# Shaping an antibody for an acidic site on a DUF4825 protein

How can an antibody cover small nonpolar patches while accommodating the acidic side chains around them? Nonpolar groups favor burial, whereas carboxylates need water or a polar partner. This was the problem posed by a site on the DUF4825 domain-containing protein from Oscillibacter.

Target sequence: MKWLKAHWKAPAVILILLLAWGSWYARPVDLYGLTGLTPSAVNTISFSLRQFDSCVPGGTIDVYGSCTPESPEWDAVREAVETLRFRRPPWNLLLQFFDSNFLTGRQTKDGDYHIMLTPIAQGGGYVNLQFFLDEWTYSSPWSNRNLTLWVEDSRETGNALAEALWSLLEEP

Starting antibody Fv: VH: EVQLQQSGPELVKPGASVKMSCKASGYTKVKDLIHWNKQSHGKSLEWIGYIDADDGATGYNHKFKGKATLTVDKSSSTAYMDVRTLTSEDSAVYYCGRLYVQVGIYWGQGTTLTVSS VL: DVLMTQTPLSLPVSLGDQASISCRSSQTLLASNGDIRLEWYLQKPGQSPKLLIYKASNRASGVPDRFSGSGSGTDFTLKISRVEAEDLGVYYCFQRRKEPLTFGGGTKLEIK

Computed backbone of the complex, before any changes:
């Protein structure tokens, strides 16, 4: 009791610093803050869009796109992706070292989207972003698993991105 | 811009078959679904079915299963509908349409089929 | 099968009037992403149908803003704020939520 009372300030300061660091780590970042990529160095954006739909053969519609600064849709794709804002849960720093074996019972429904998005920089740096079952995740060459991202209005944000990218590929 | 060109009018006798075409122009990066619809004179539209222009996978309205057959020729970008065992009830305008999944159907000009003895 | 019921079957109007067309489905047309799989088509005399409204409320490209769509999962309305001569024809609602895909019976917009 006496020892703990005398050393209370050091544990409290450490806790405050850990909470401050955790708040800073989980701050909202854009694509470049998330990936560490330089905006001018990103020269390719690859994406895969899937919509689940029981009114099509096979139950899914898949669209694949890849664009570069020479592509006519480059500015529109880059803008749609650059408006995304992400927060990283602080526990991702620990979880990136563990394999995930979690099995979910959630099933797809008609209208659900699955987005896979890969910005690539000159020199080969990249990150894979995924939106699926209303959740955002990301992975990099250095992580052992997909890691959770917090995105404001996750479902609406994912659906809006899918629709924006889709319209760039299929305009009547 | 994608346009659909349907084959010309057909006059056929009962009991025969007819094969009508729907040629799609333009490139799409998305699954190319061609829908077929029937409209009898003065009546509403009825959905017949669809075909995936890439792999030929089909779905049919149960009312037309066995009556209409959808096929596709990828080399010519042409979808076909074969209507068999024709009766006067099959006299109608038949439309093909390209489905833009996030939007809707953009229709061809229609093919008039007249079944008369 | 999803039954699509349109009312009225015939809608006589004067030019410049507002018109309102109703469509009711026997099942919800709402998909998991929040989209309503309902479309409105106009078929002018002697022509093929043309897309007006998709996802219940979105105007297709080139459609004047006097057309508006609204609705919930089963009840839908197409409104024309000021009817013009080029708007005359038969309006169809159409659902793409469940096979077989089905049309409403049509509403003929005509001059009084």
């Amino acid at each position: 009791m006496k020892w703990l009372k005398a050393h209370w300030k050091a544990p409290a300061v450490i806790l405050i610093l850990l909470l401050a660091w955790g708040s800073w780590y989980a701050r909202p970042v854009d694509l470049y803050g998330l990936t560490g990529l330089t905006p001018s160095a990103v020269n390719t954006i690859s994406f895969s869009l899937r919509q689940f739909d029981s009114c099509v053969p096979g139950g899914t519609i898949d669209v694949y796109g890849s664009c570069t600064p020479e592509s006519p849709e480059w500015d529109a794709v880059r803008e749609a992706v650059e408006t995304l804002r992400f927060r990283r849960p602080p526990w991702n720093l620990l979880l990136q070292f563990f394999d995930s074996n979690f099995l979910t019972g959630r099933q797809t429904k008609d209208g659900d989207y699955h987005i896979m998005l890969t910005p690539i920089a000159q020199g080969g740096g990249y990150v894979n972003l995924q939106f699926f079952l209303d959740e955002w995740t990301y992975s990099s060459p250095w992580s052992n698993r997909n890691l959770t991202l917090w995105v404001e209005d996750s479902r609406e944000t994912g659906n809006a991105l899918a629709e924006a990218l889709w319209s760039l590929l299929e305009e009547p | 811009e994608v346009q659909l060109q349907q084959s010309g009018p057909e006059l056929v006798k009962p009991g025969a078959s007819v094969k009508m075409s729907c040629k799609a122009s333009g490139y799409t990066k998305v699954k190319d679904l061609i829908h077929w619809n029937k409209q009898s004179h003065g009546k509403s539209l009825e959905w017949i079915g669809y075909i995936d222009a890439d792999d030929g996978a089909t779905g049919y309205n149960h009312k037309f299963k066995g009556k209409a057959t959808l096929t596709v020729d990828k080399s010519s970008s042409t979808a076909y509908m074969d209507v068999r065992t024709l009766t006067s009830e099959d006299s109608a305008v038949y439309y093909c349409g390209r489905l833009y999944v996030q939007v809707g159907i953009y229709w061809g000009q229609g093919t008039t089929l007249t079944v008369s003895s | 099968d999803v039954l699509m019921t349109q009312t009225p079957l015939s809608l006589p109007v004067s030019l410049g009037d507002q018109a309102s067309i109703s469509c009711r489905s026997s099942q919800t047309l709402l998909a998991s992403n929040g989209d309503i799989r309902l479309e409105w088509y106009l078929q002018k005399p002697g022509q093929s149908p043309k897309l007006l409204i998709y996802k219940a409320s979105n105007r297709a490209s080139g459609v004047p803003d006097r057309f508006s769509g609204s609705g919930s999962g089963t009840d839908f309305t197409l409104k024309i704020s000021r009817v013009e001569a080029e708007d005359l024809g038969v309006y169809y609602c159409f659902q793409r939520r469940k096979e077989p895909l089905t049309f409403g019976g049509g509403t003929k917009l005509e001059i009084k």

All structures and all gains or losses in binding came from computation, and none was checked by experiment. Antibody residues are marked HC (heavy chain) or LC (light chain), and unmarked residues belong to the target. Numbering runs sequentially along each chain, without an antibody scheme.

In the starting model, the heavy chain covered the target's C55–P57 loop, strand residues I61 and V63, and the C-terminal region from W166 to P172. The light chain's first binding loop, CDR-L1, lay along K109–Y113.

## CDR-H3 and the target's C-terminal region

Step 1 combined HC Q102→N with LC K55→S and scored far below the starting design. HC Q102 had hydrogen-bonded to Q51 and Y113 and rested against W166, while LC K55 only grazed E163. The variant could not be placed reliably on the target. Asparagine, one methylene shorter, may have fallen short of glutamine's partners, although losing a positive charge near E163 could also have mattered.

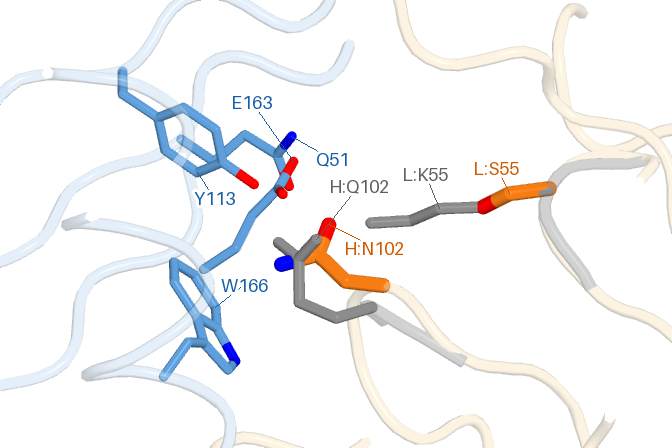
HC Q102→N and LC K55→S are overlaid on the earlier pose near Q51, Y113, E163 and W166, with old side chains gray, new ones orange and target residues blue. Only one of the repeated predictions is pictured each time, with dashes for its possible hydrogen bonds; the text goes by what most predictions agree on, which may be fewer bonds.

Step 2 tried HC Y100→I with LC R96→Y, and the predicted effect was strongly negative. The ring of HC Y100 had lain against E170 and P172, whereas LC R96 hardly reached C55. Aromatic faces pair well with proline, so a branched aliphatic group may have been a poor replacement. No dependable model emerged, however, and neither substitution was tested alone.

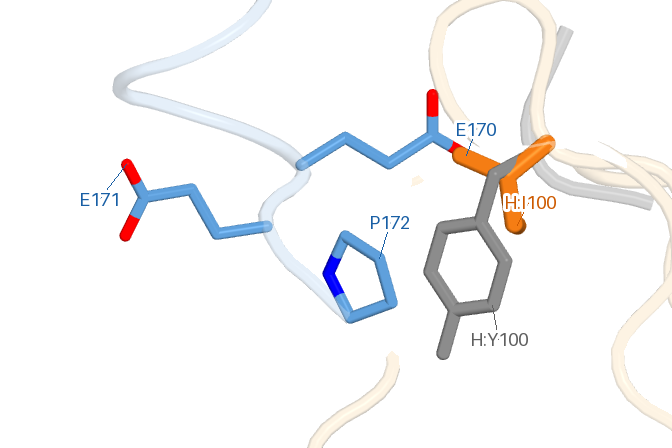
HC Y100→I is overlaid on the earlier pose beside E170, E171 and P172.

## The heavy chain along the C55–V63 stretch

In step 3, HC L33→Y and LC R97→Y together were predicted to be very harmful. HC L33 had fitted against V56 and P57, and LC R97 had formed a salt bridge with D110. The variant's binding geometry was uncertain. Crowding by the larger HC side chain and loss of the LC charge were both possible causes.

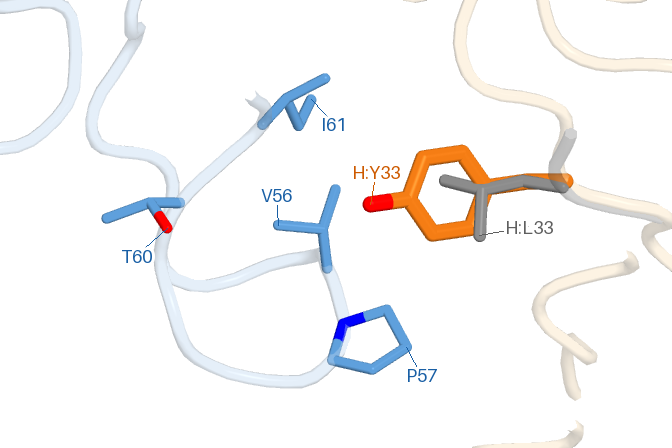
HC L33→Y is overlaid on the earlier pose near V56, P57, T60 and I61.

Step 4, HC L33→P with HC Y106→W, was far inferior to the start by the score. It altered the residues covering V56 and P57 on one side and P172 on the other, and yielded no trustworthy complex. Proline might have distorted the backbone at this position, or tryptophan might have been too bulky beside P172.

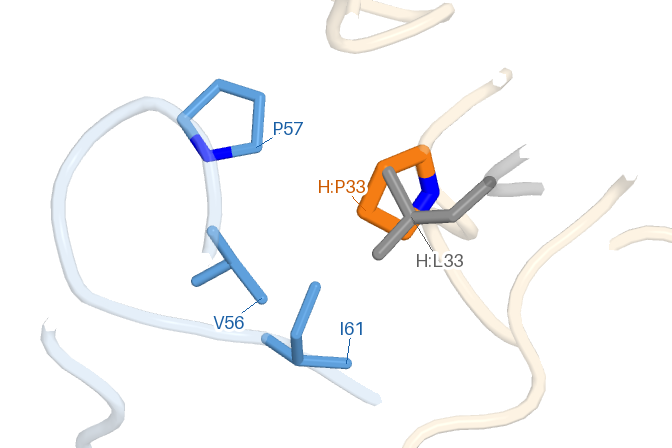
HC L33→P is shown with V56, P57 and I61.

Step 5 paired HC L33→R with HC Y50→L and also scored far below the start. Both original residues had touched V56 and P57, with HC Y50 reaching C55 as well. New contacts could not be assigned with confidence. Bringing a charge to this nonpolar patch while removing an aromatic ring plausibly spoiled the fit.

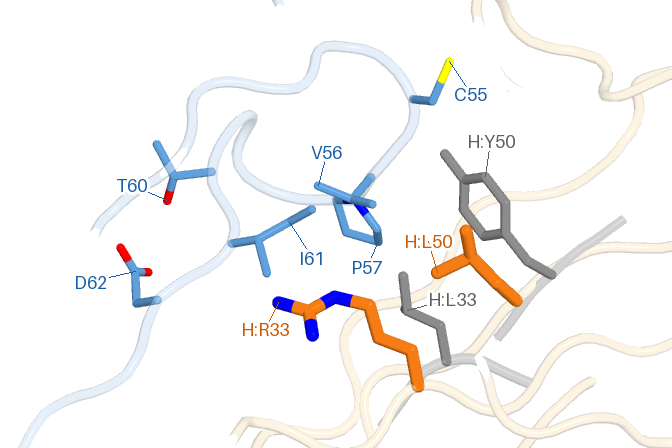
HC L33→R and HC Y50→L appear beside C55, V56, P57 and I61.

Step 6 made the single substitution HC V30→T, with a large negative predicted effect. HC V30 had nestled against V63 and E170, and the variant had no convincing placement. Threonine has nearly the shape of valine but exchanges a methyl for a hydroxyl, which suggests that this spot penalized a partly buried polar group.

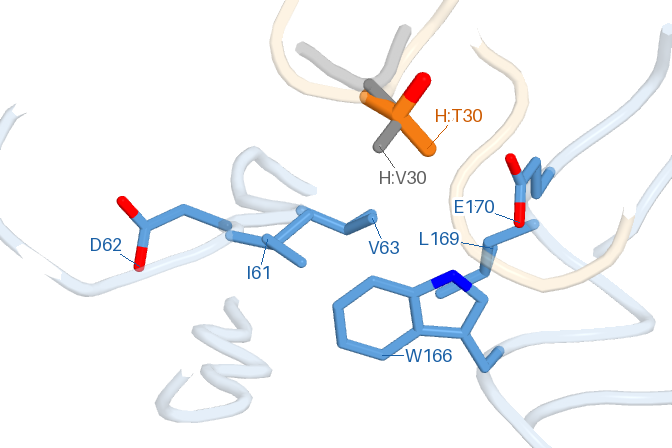
HC V30→T is shown among V63, W166, L169 and E170.

Step 7 repeated HC V30→T alongside HC V101→A, and the pair scored far below the start. Alanine trimmed a side chain that had leaned on I61, and again no reliable arrangement was found. Since the threonine alone had been so costly, this step said little about the alanine. The starting antibody remained the best design so far.

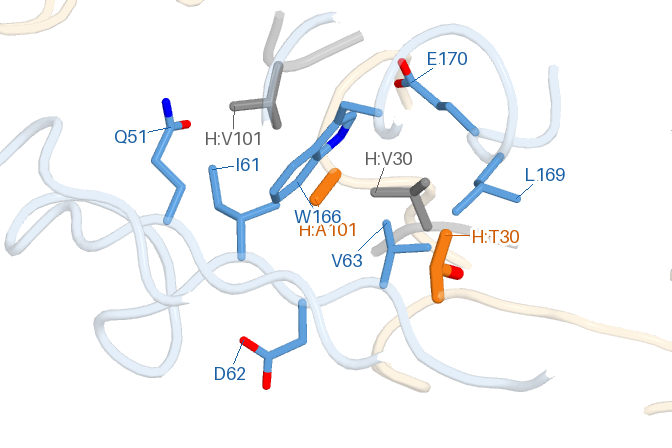
HC V30→T and HC V101→A appear near I61, V63, W166 and E170.

## Around C55 and D110

Step 8 introduced LC E99→L, which was predicted to be helpful. Both side chains lay against C55, so the partner stayed the same while the chemistry changed. The glutamate had formed no salt bridge with the target, and leucine probably suited the cysteine better, with no charge to strip of water. This variant became the best design so far.

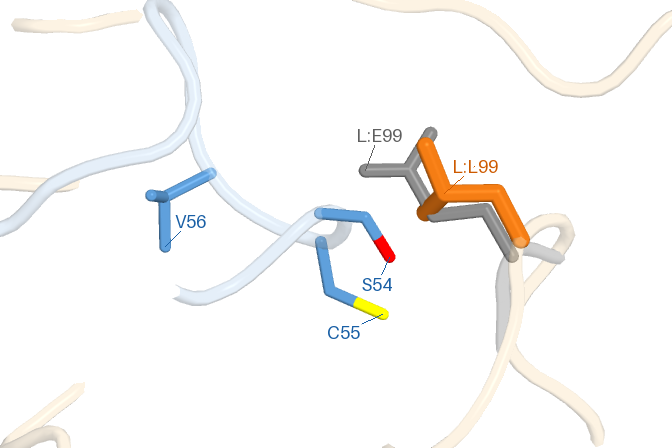
LC E99→L is shown beside S54, C55 and V56.

Step 9 added LC A31→L and LC R97→Y, and scored above the step 8 design. LC L31 settled against D110 and G111, which alanine had scarcely reached. LC Y97 gave up the D110 salt bridge and only brushed S54, C55 and D110, while LC L101 lost contact with C55. The added packing may have outweighed these losses, though the two effects were not separated. Both substitutions were carried forward. That LC Y97 was acceptable here pointed to HC L33→Y as the likelier problem in step 3.

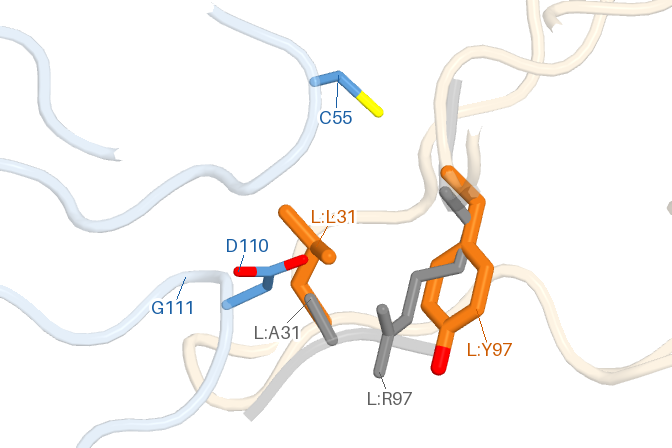
LC A31→L and LC R97→Y appear with C55, D110 and G111.

In step 10, HC Y50→M with LC Y97→F was predicted to be harmless but brought no gain. Methionine preserved the contacts with C55, V56 and P57, phenylalanine stayed as peripheral as tyrosine had been, and LC L101 regained C55. Neither tyrosine hydroxyl therefore seemed essential. The step 9 design was retained.

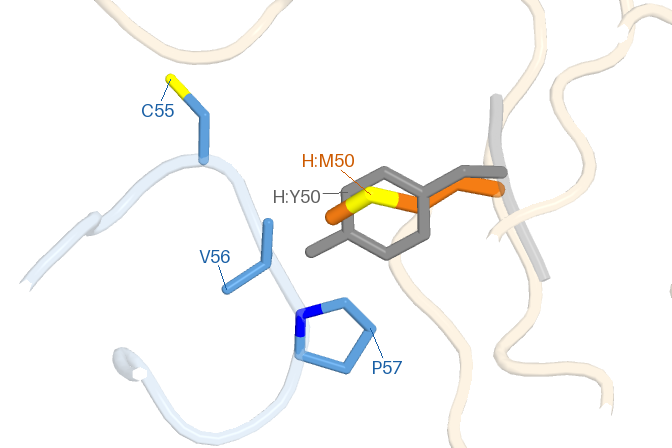
HC Y50→M is shown against C55, V56 and P57.

## Around I61, Y113 and E163

Step 11, HC V101→I, scored about level with the best design so far. Either residue touched I61 and hydrogen-bonded to E170 through its backbone. There was apparently room for another carbon but little for it to do, and valine stayed.

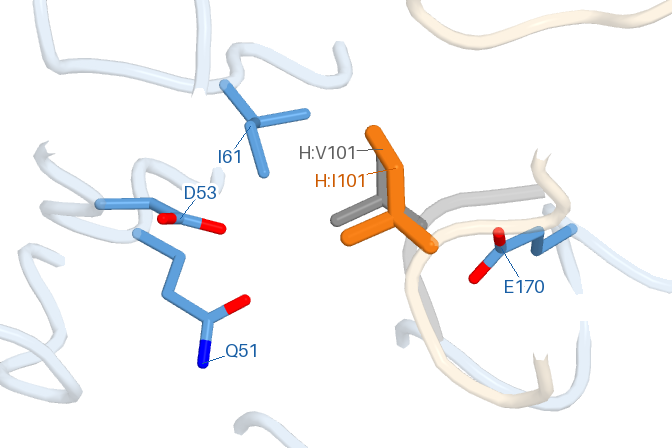
HC V101→I appears near Q51, D53, I61 and E170.

Step 12 combined HC Y100→F with LC N33→H, and the predicted effect was negative. Phenylalanine kept E170 and P172 and also touched E171. Histidine stayed against G111 and Y113 but traded asparagine's hydrogen bond to Y113 for one to the G111 backbone, while HC Q102 gained a bond to Y113. These contacts did not explain the decline, and the pair was dropped.

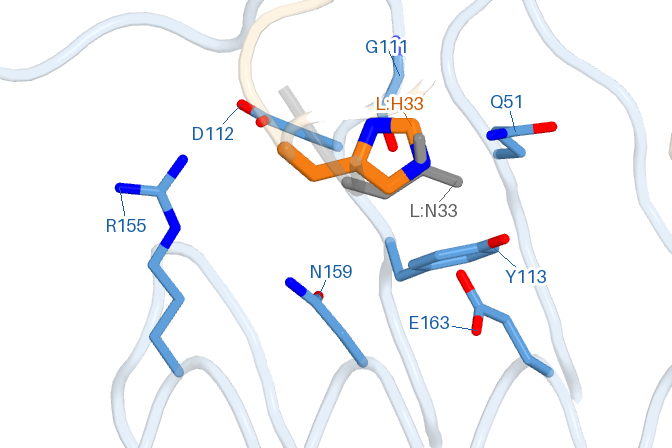
LC N33→H is shown with G111, D112, Y113 and R155.

Step 13 brought in HC K31→P and LC D35→N, giving a design superior by the score. LC D35 had held a negative charge close to E163, and the neutral amide replaced that likely repulsion with a hydrogen bond. HC P31 kept the contact with I61 but gave up lysine's contact with V56 and its bond to the P57 backbone.

Nearby, HC K29 gained a salt bridge with E73, and both it and HC V30 reached L169, perhaps because proline reshaped the loop. HC V103 lost contact with P172, and LC N33 lost its bond to Y113. Either substitution could have driven the gain, and both entered the best design so far.

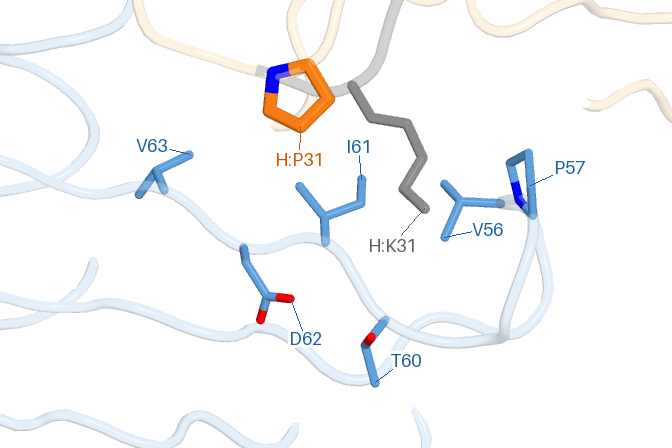
HC K31→P appears beside V56, P57, I61 and V63.

## The P57, G111 and V63 patches

Step 14 tested HC Y50→W, which scored below the step 13 design. Tryptophan covered the same C55, V56 and P57, but neighboring HC L33 lost its contact with P57. Given that methionine had been tolerated in step 10, the broad indole may have interfered with its neighbor without offering anything new.

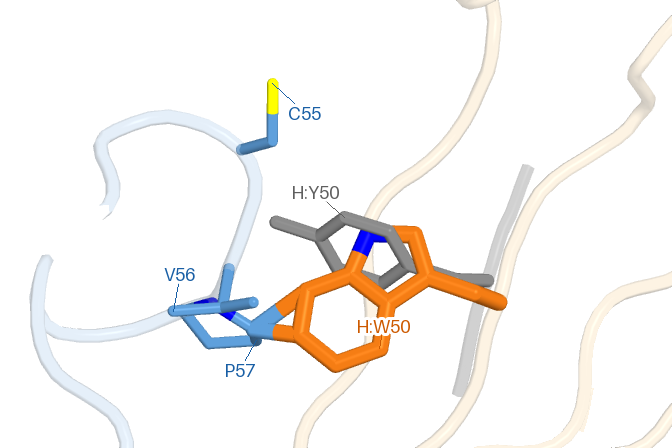
HC Y50→W is shown with C55, V56 and P57.

In step 15, LC S32→R with LC N33→L was predicted to be harmful. Serine had sat in a web of side-chain and backbone hydrogen bonds with D110, D112 and R155. Arginine formed salt bridges with D112 and D134 instead, but approached the positive R155. Leucine left G111 and Y113 for R155, E156 and N159, and LC N35 lost its bond to E163. The new salt bridges apparently could not repay the disruption of a closely fitted loop.

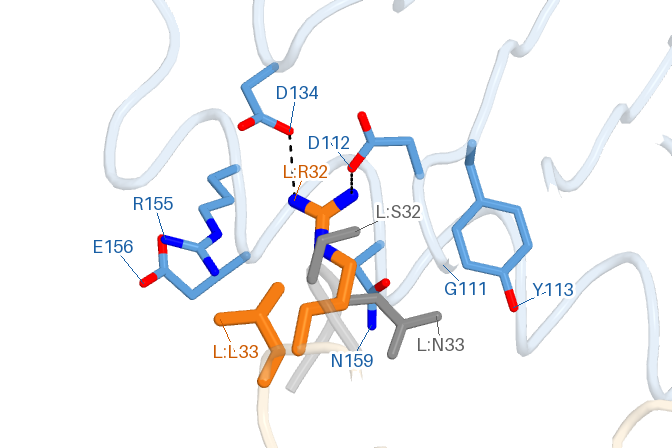
LC S32→R and LC N33→L appear among G111, D112, Y113, D134, R155 and N159.

Step 16 joined HC V30→L to LC K98→W and scored far below the best design so far. HC V30 had been tucked against V63, L169 and E170, while LC K98 only skimmed C55. No credible binding mode was obtained. Together with step 6, this hinted that HC position 30 needed both valine's compact shape and its nonpolar surface, though the tryptophan could equally have been responsible.

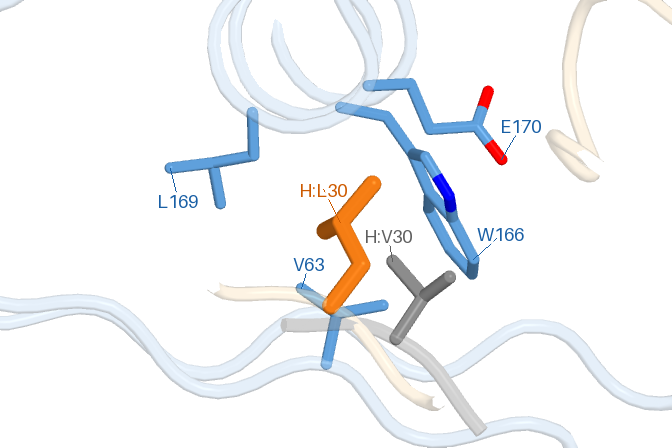
HC V30→L is shown near V63, W166, L169 and E170.

Step 17 made HC Y106→F and LC L31→D, with a strongly negative predicted effect. Phenylalanine still met P172, but aspartate kept only G111 of leucine's partners, losing D110. LC S32 and LC N33 gained hydrogen bonds to R155, the latter also to N159, while HC V101 parted from W166 and LC N33 from Y113. Repulsion between the new carboxylate and D110 seemed the likeliest cause, although it was not tested alone.

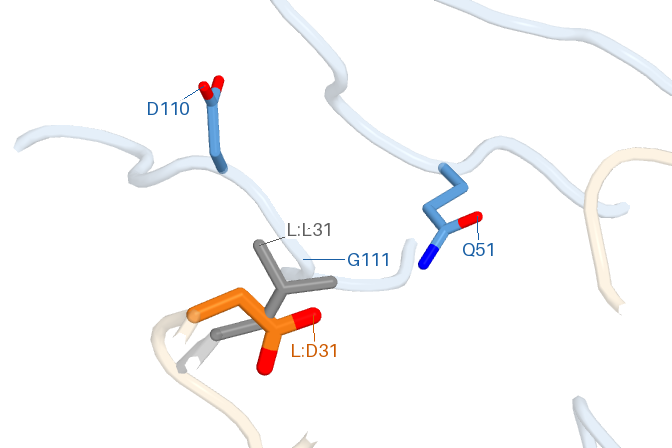
LC L31→D appears beside Q51, D110 and G111.

## The whole interface

The best design overall came from step 13 and carried HC K31→P, LC A31→L, LC D35→N, LC R97→Y and LC E99→L. It scored far above the start, and its interface was modelled with moderate confidence.

Final antibody Fv: VH: EVQLQQSGPELVKPGASVKMSCKASGYTKVPDLIHWNKQSHGKSLEWIGYIDADDGATGYNHKFKGKATLTVDKSSSTAYMDVRTLTSEDSAVYYCGRLYVQVGIYWGQGTTLTVSS VL: DVLMTQTPLSLPVSLGDQASISCRSSQTLLLSNGNIRLEWYLQKPGQSPKLLIYKASNRASGVPDRFSGSGSGTDFTLKISRVEAEDLGVYYCFQRYKLPLTFGGGTKLEIK

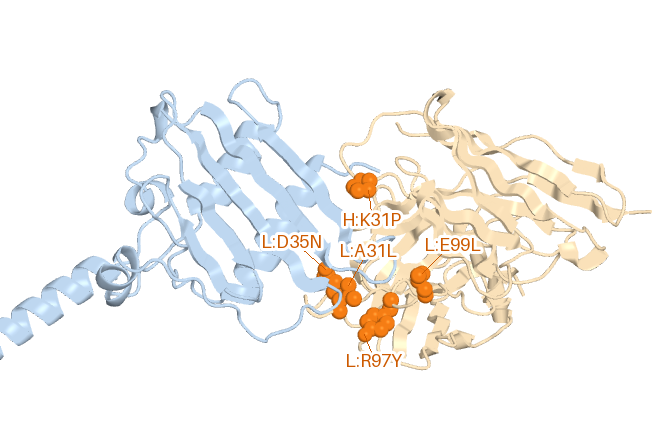
The final complex shows the target in pale blue and the antibody in pale orange, with side chains that differ from the start as orange spheres.

On the heavy chain, the predictions favored closely sized nonpolar residues: HC V30 against V63 and L169, HC L33 and a tyrosine or possibly methionine at HC position 50 over V56 and P57, and valine or isoleucine at HC position 101 beside I61. HC Y100 and HC Y106 covered P172, HC Q102 supplied an amide long enough to reach Q51 and Y113, and HC K29 paired with E73 in the proline-containing loop.

On the light chain, they favored leucine against C55 and against D110–G111, the small hydrogen-bonding residues LC S32 and LC N33, and a neutral amide facing E163. Many of these preferences rested on paired substitutions and so remained tentative. Overall, the predictions argued against acids beside target acids, polar groups on the nonpolar patches, and much added bulk where the fit was already close, even when it brought new salt bridges.